The target was an Rrf2 family transcriptional regulator from Paenibacillus.

Target sequence: MTTPGNQHPSTPKRLGYALQTLILLSRHQDGVCPSCNMAESIESQAALLRRILARLASHGLVEAKEGRDGGYRLAKPPEAITIADVYVAMQVEEPLTRGLIDSTSSGMFGQEMQAVFAGLTEDLERRLLDGLRRQTVADLIRSLECHTRAAR

Starting minibinder sequence: SAAERRRERRRIAGQQFDVFAGMADAWDRYEDALERNPGDADALERDYLRRDQPLLDRFDRLQERYVAAA

All structures and effects on binding described here were predicted by evaluating computer-built interfaces, and none was measured.

The first step combined F17N and D28Q, and the variant ranked far lower than its parent, the starting design. Binder F17 had rested against the target's T21, L24, L25, C36 and L49, a largely nonpolar patch poorly suited to a small, polar asparagine. Binder D28 had formed salt bridges with target R14 and R51, which neutral glutamine cannot do. The variant could not be placed reliably, and either mutation might have been responsible.

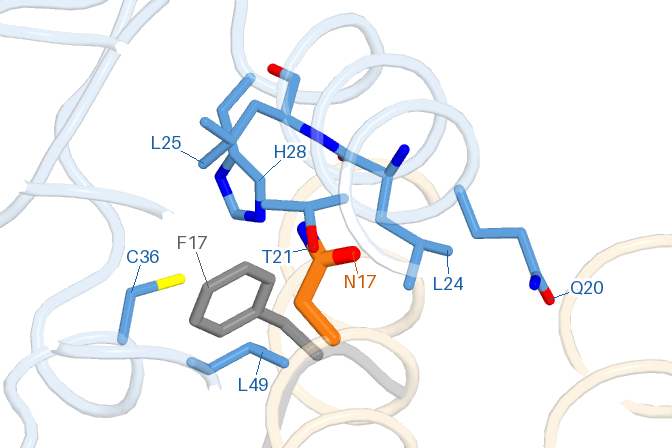
F17N laid onto the parent's pose near target T21, L24, L25, C36 and L49, with the old side chain gray, the new one orange and target residues blue. Only one of the repeated predictions is pictured each time, with dashes for its possible hydrogen bonds; some don't hold up in repeat predictions, and the text doesn't count them.

R10K with Q63M was predicted to bind much more weakly, and no dependable complex emerged. Binder R10 had only grazed target R27 and H28, and lysine kept its charge. Binder Q63, on the second helix, had hydrogen-bonded to target R27. Methionine is a poor partner for such a bond, making that loss the likelier cause.

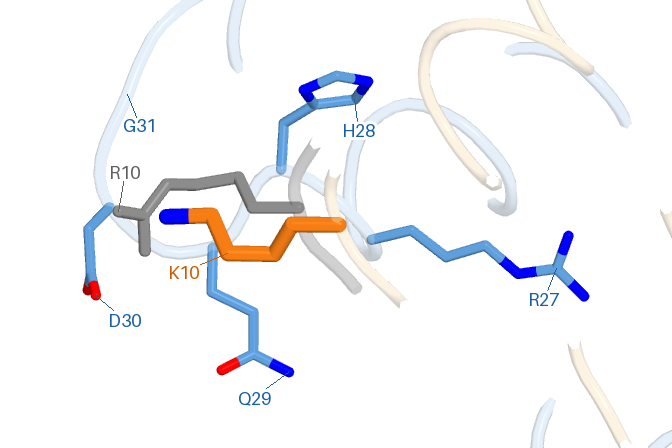
R10K beside target R27, H28 and Q29.

Pairing F20Y with Q63R also sent the design far down the ranking, leaving its placement uncertain. Binder F20 had nestled among target Y17, Q20, L24 and L49, where an added hydroxyl might lack room or a partner. Arginine at binder position 63 would have set a positive charge against target R27.

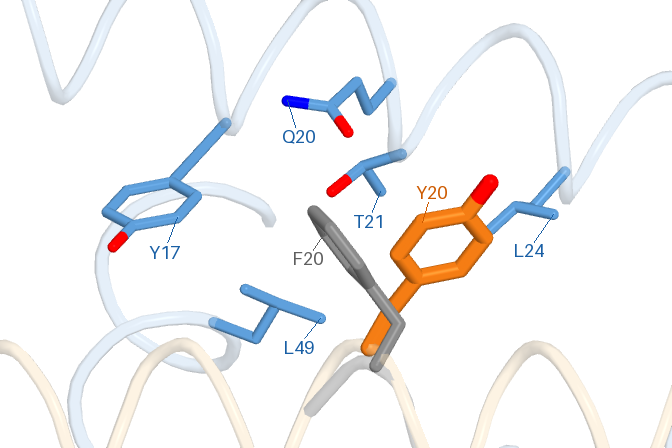
F20Y superimposed on the parent's pose, with target Y17, Q20, L24 and L49.

The next step, A21H with A24F, ranked far below the parent. These alanines on the binder's first helix had touched target L49 and Y17, respectively. A contact made by alanine means the helix runs close to the target, so the rings may simply have been too bulky, although there was no trustworthy pose to confirm this.

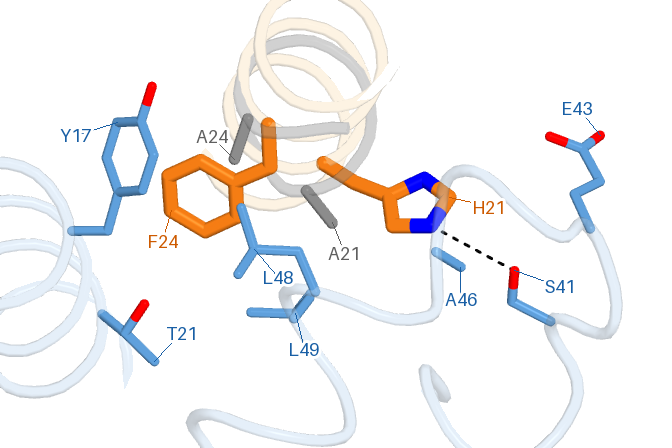
A21H and A24F near target Y17, A46, L48 and L49.

R10E and D28N together left the ranking essentially unchanged, and the parent was kept. Binder E10 leaned on target H28 and hydrogen-bonded to the backbone of Q29, where arginine had made little contact. Binder N28 gave up the salt bridges to target R14 and R51 but hydrogen-bonded to R14 and still touched L48. Either the charge at position 28 was dispensable or the new contacts at position 10 offset its loss.

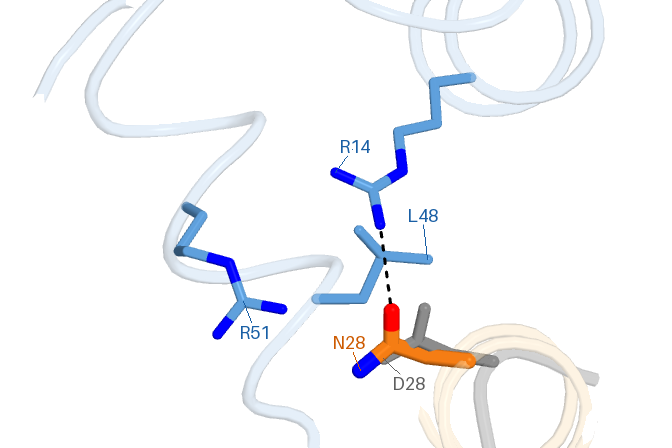
D28N with target R14, L48 and R51.

With Q63F and Y66F, predicted binding became much weaker and no convincing pose was found. Both binder positions had faced target R27, Q63 through a hydrogen bond and Y66 through packing. The mutations stripped the polar groups from both side chains, plausibly leaving the arginine without a good partner on this helix.

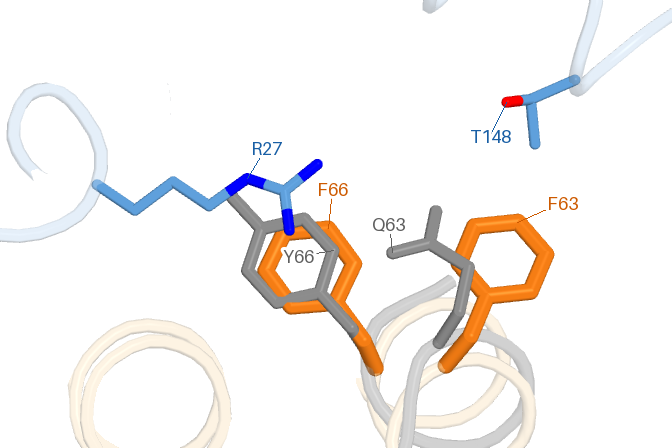
Q63F and Y66F laid onto the parent's pose beside target R27 and T148.

F17Y with F59L ranked lower, and the binder shifted on the target. Binder Y17 touched target S35, C36 and L49 but no longer reached T21, L24 or L25. The smaller leucine at binder position 59 lost the steady contact that phenylalanine had made with target L24. Both positions thus left that leucine, suggesting that covering it mattered.

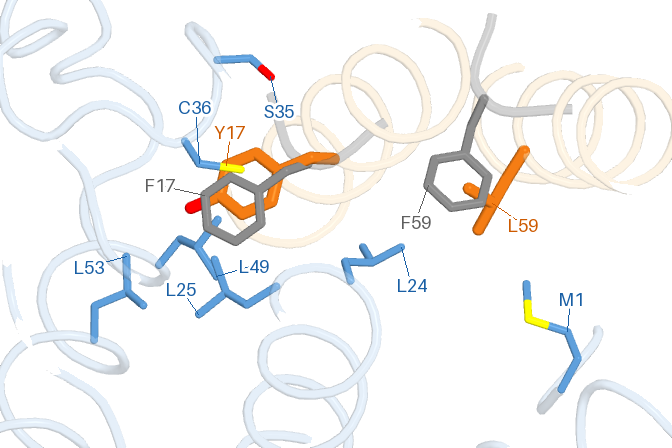
F17Y and F59L with target L24, L25, S35, C36 and L49.

A variant carrying A13R and F20Y was predicted to bind far more weakly and had no reliable position on the target. Binder A13 had sat against target R27 and H28, so arginine would have brought both bulk and a like charge to R27. F20Y had now appeared in two large declines, though each time beside another suspect mutation.

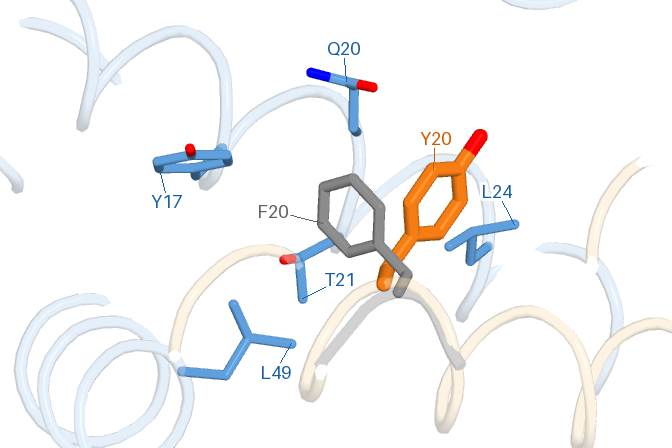
F20Y placed on the parent's pose among target Y17, Q20, T21, L24 and L49.

A13V plus A21L likewise ranked far lower. Both mutations kept the binder's side chains nonpolar while enlarging them, one facing target R27 and H28, the other L49. With no credible complex to inspect, crowding remained an inference, as did a possible cost from valine's weaker preference for helices.

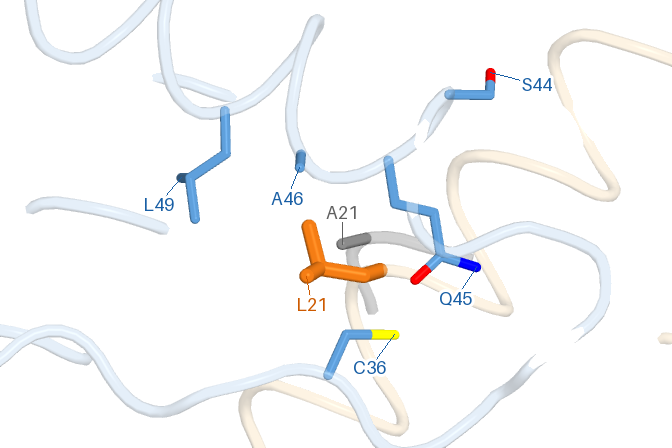
A21L near target C36, Q45, A46 and L49.

M23I with W27F ranked higher and became the new parent. Binder M23 had made no lasting contact, whereas I23 packed against target Y17. Binder F27 kept the contacts with target K13 and Y17 using a smaller ring than tryptophan's. Nearby, binder F20 traded target L49 for T21, binder A24 moved from target Y17 to L48, and binder A21 drew back from L49. Binder Y48 also gained a hydrogen bond to target K13. A snugger nonpolar fit around target Y17 may explain the gain, but neither mutation could be credited alone.

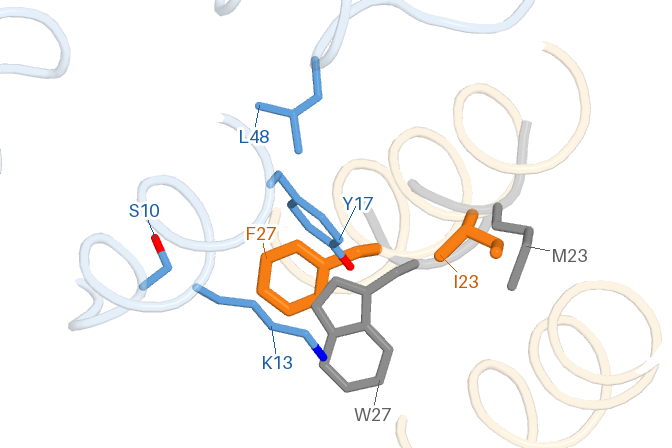
W27F and M23I with target K13, Y17 and L48.

On this new parent, A24M with V67E was predicted to bind more weakly. Binder M24 reached target Y17 and L49 as well as L48, while binder E67 kept valine's contact with target T148 but not with R152. Elsewhere, binder F20 lost target T21, binder D25 lost A46, and the bond from binder Y48 to K13 disappeared. The long methionine may have displaced its neighbors, or glutamate may have suited its site less well than valine.

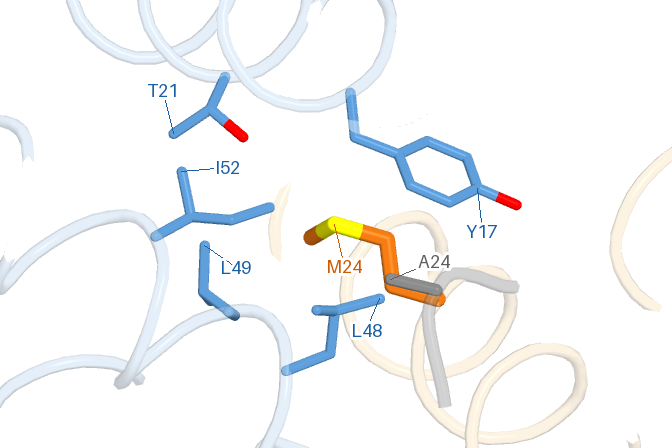
A24M against target Y17, L48 and L49.

D18N with F27H also ranked below the parent. Binder position 18 stayed at the fringe of the interface. Binder H27 hydrogen-bonded to target K13 and Y17, and binder E31 gained a salt bridge to K13, but the ring no longer packed on Y17. Binder A24 swung from target L48 to Y17, while binder R10 and F20 lost packing against H28 and T21, respectively. The new polar bonds apparently did not repay the lost packing.

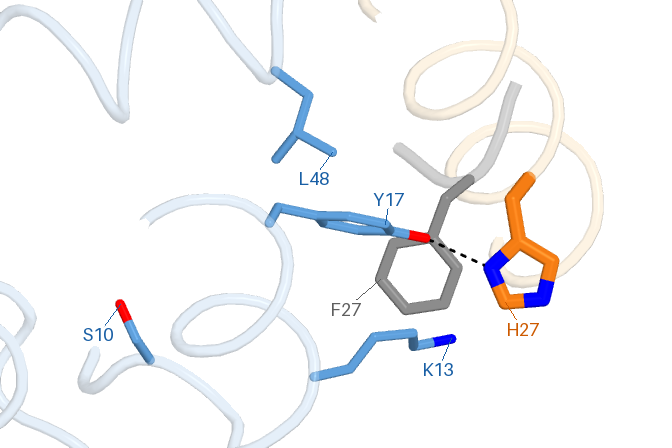
F27H beside target K13 and Y17.

The ranking fell steeply with R10I and F20T, and the binding mode became uncertain. In this parent, binder R10 lay against target H28 and made a backbone hydrogen bond with it. Binder F20 spanned target Y17, Q20, T21 and L24, far more surface than threonine could cover. Both replacements also branch close to the backbone, which can destabilize a helix.

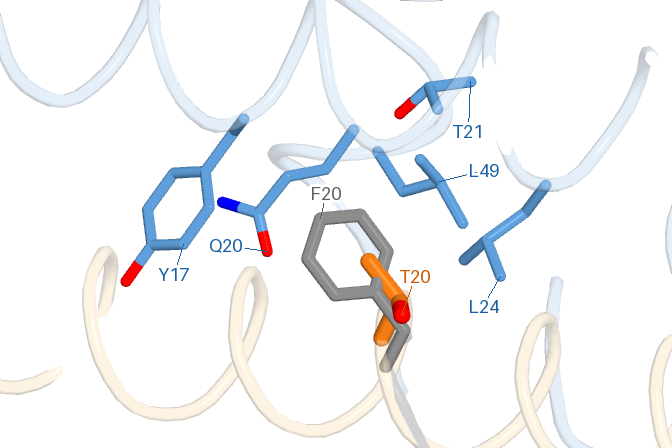
F20T laid onto the parent's pose, facing target Y17, Q20, T21 and L24.

R10F combined with F27W was predicted to bind far more weakly, without a well-defined pose. The first mutation put a rigid ring where the binder's flexible arginine had met target H28. The second restored tryptophan beside target K13 and Y17. Since the starting design had accommodated that tryptophan, suspicion fell on F10 or on crowding between W27 and the binder's newer I23.

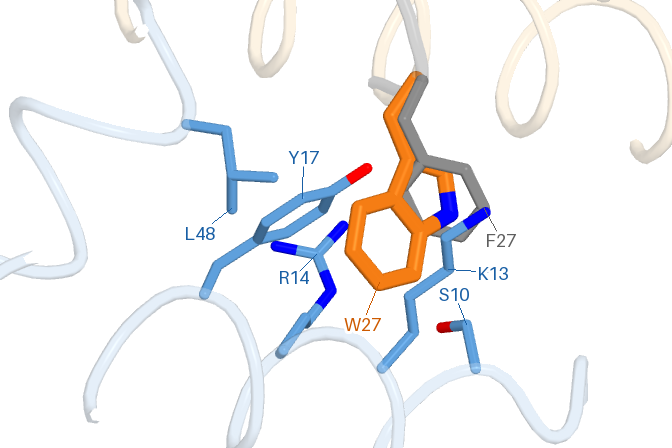
F27W superimposed on the parent's pose near target K13, R14 and Y17.

Q16V and F20M produced a variant that ranked much lower and could not be positioned with confidence. Valine could not supply binder Q16's hydrogen bond to target R27. Methionine kept binder position 20 nonpolar but lacked the flat ring that had lain against target Y17, Q20, T21 and L24. Either loss could have been decisive.

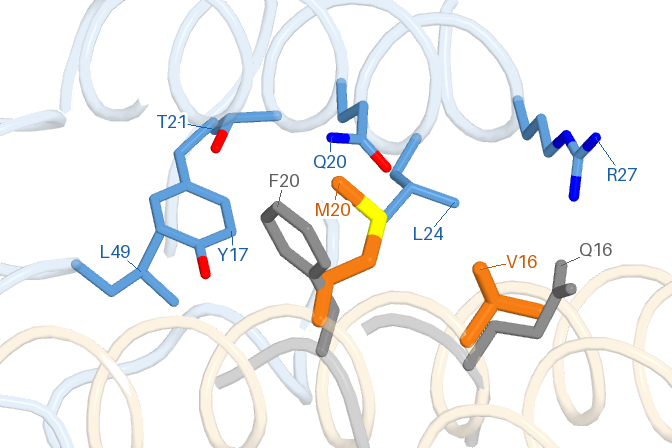
F20M and Q16V laid onto the parent's pose with target Y17, Q20, L24 and R27.

For D18E with A21L, the prediction was again much weaker binding. Binder E18 remained peripheral, while binder L21 pressed on target I42, A46 and L49, a region alanine had only skimmed. Binder F20 shifted from target T21 to L49, binder A24 lost L48, and binder Y48 lost its bond to K13. Leucine may have wedged the helix out of its preferred seat, consistent with the earlier variants that enlarged position 21.

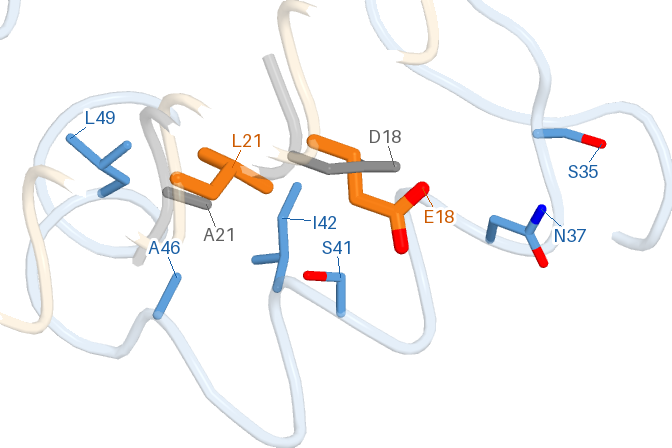
A21L and D18E near target N37, S41, I42, A46 and L49.

F17M with D25E ranked lower. Binder M17 kept target L24 and L25 and added T21 and C33, but lost C36 and L49, while binder F20 slipped off T21. Binder E25 retained target Q45 and A46 and added hydrogen bonds to the backbone of A47 and L48. Those bonds did not rescue the pair, perhaps because methionine filled the nonpolar patch less well than phenylalanine.

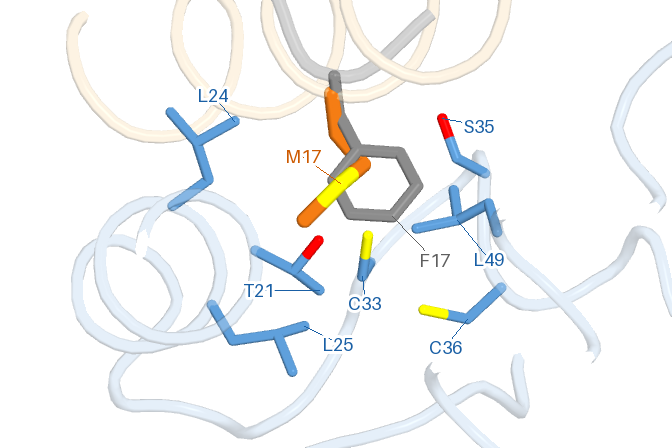
F17M among target T21, L24, L25, C33 and C36.

A24V together with Q63E was predicted to bind more tightly, and both mutations were carried forward. Binder V24 touched target Y17, L48 and L49, where alanine had reached only L48. Binder E63 turned the hydrogen bond with target R27 into a salt bridge. The gain came even though binder F20 lost target T21 and binder Y48 lost K13. Methionine at position 24 had reached the same residues as valine, so compactness may have mattered, but the accompanying mutations differed.

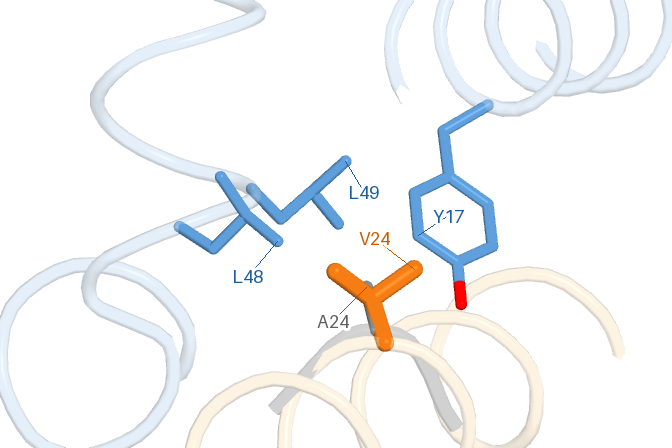
A24V against target Y17, L48 and L49.

D18N with E63N ranked about level with this parent, which was retained. Binder N18 still barely reached the target, binder N63 hydrogen-bonded to target R27 in place of the salt bridge, and binder F20 regained target T21. A neutral polar partner therefore seemed sufficient for R27, hinting that valine had contributed to the preceding gain.

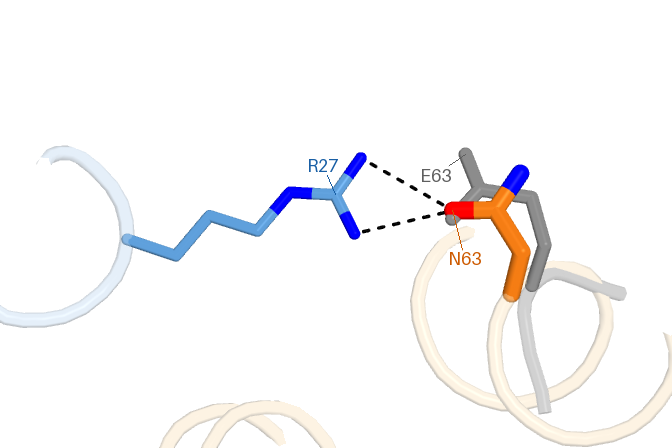
E63N facing target R27.

The best design carried M23I, A24V, W27F and Q63E. It ranked far higher than the starting design, and its interface was predicted with confidence.

Final sequence: SAAERRRERRRIAGQQFDVFAGIVDAFDRYEDALERNPGDADALERDYLRRDQPLLDRFDRLEERYVAAA

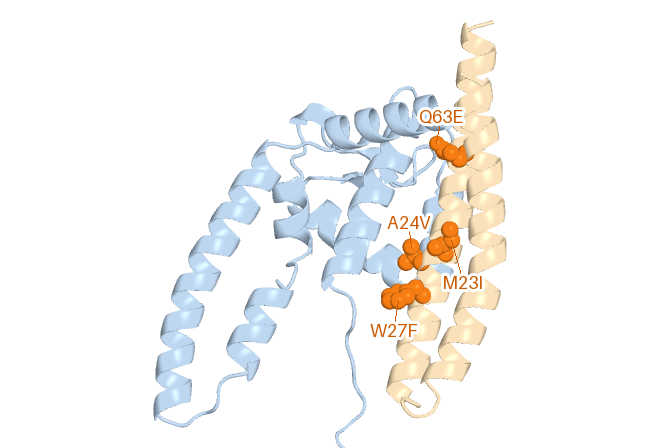
The final complex, with the target pale blue, the binder pale orange and side chains that differ from the start shown as orange spheres.

For this target, the predictions favor a nonpolar helical face built around two phenylalanines. Binder F17 covered target T21, L24, L25, M38, I42 and L49, while binder F20 met Y17, Q20 and L24, with binder F59 also covering L24. Further along, they favor a compact valine at position 24 against target Y17, L48 and L49, and isoleucine at 23 paired with phenylalanine at 27, whose ring met K13 and Y17.

Around that core, the predictions favor hydrogen-bond acceptors facing target R27: glutamine at binder position 16, and glutamate or asparagine at 63, with Y66 packed alongside. At the edges, binder D25 lay against target Q45 and A46, binder D28 against L48 and binder V67 against T148, while binder E31 formed a salt bridge with R14.

The changes to avoid, by these predictions, are enlarging binder A13 or A21, replacing F17 or F20, putting a long or bulky side chain at 24, and placing a nonpolar or positive one at 63. Because mutations were always made in pairs, these preferences rest on patterns across steps, and those seen repeatedly deserve the most weight.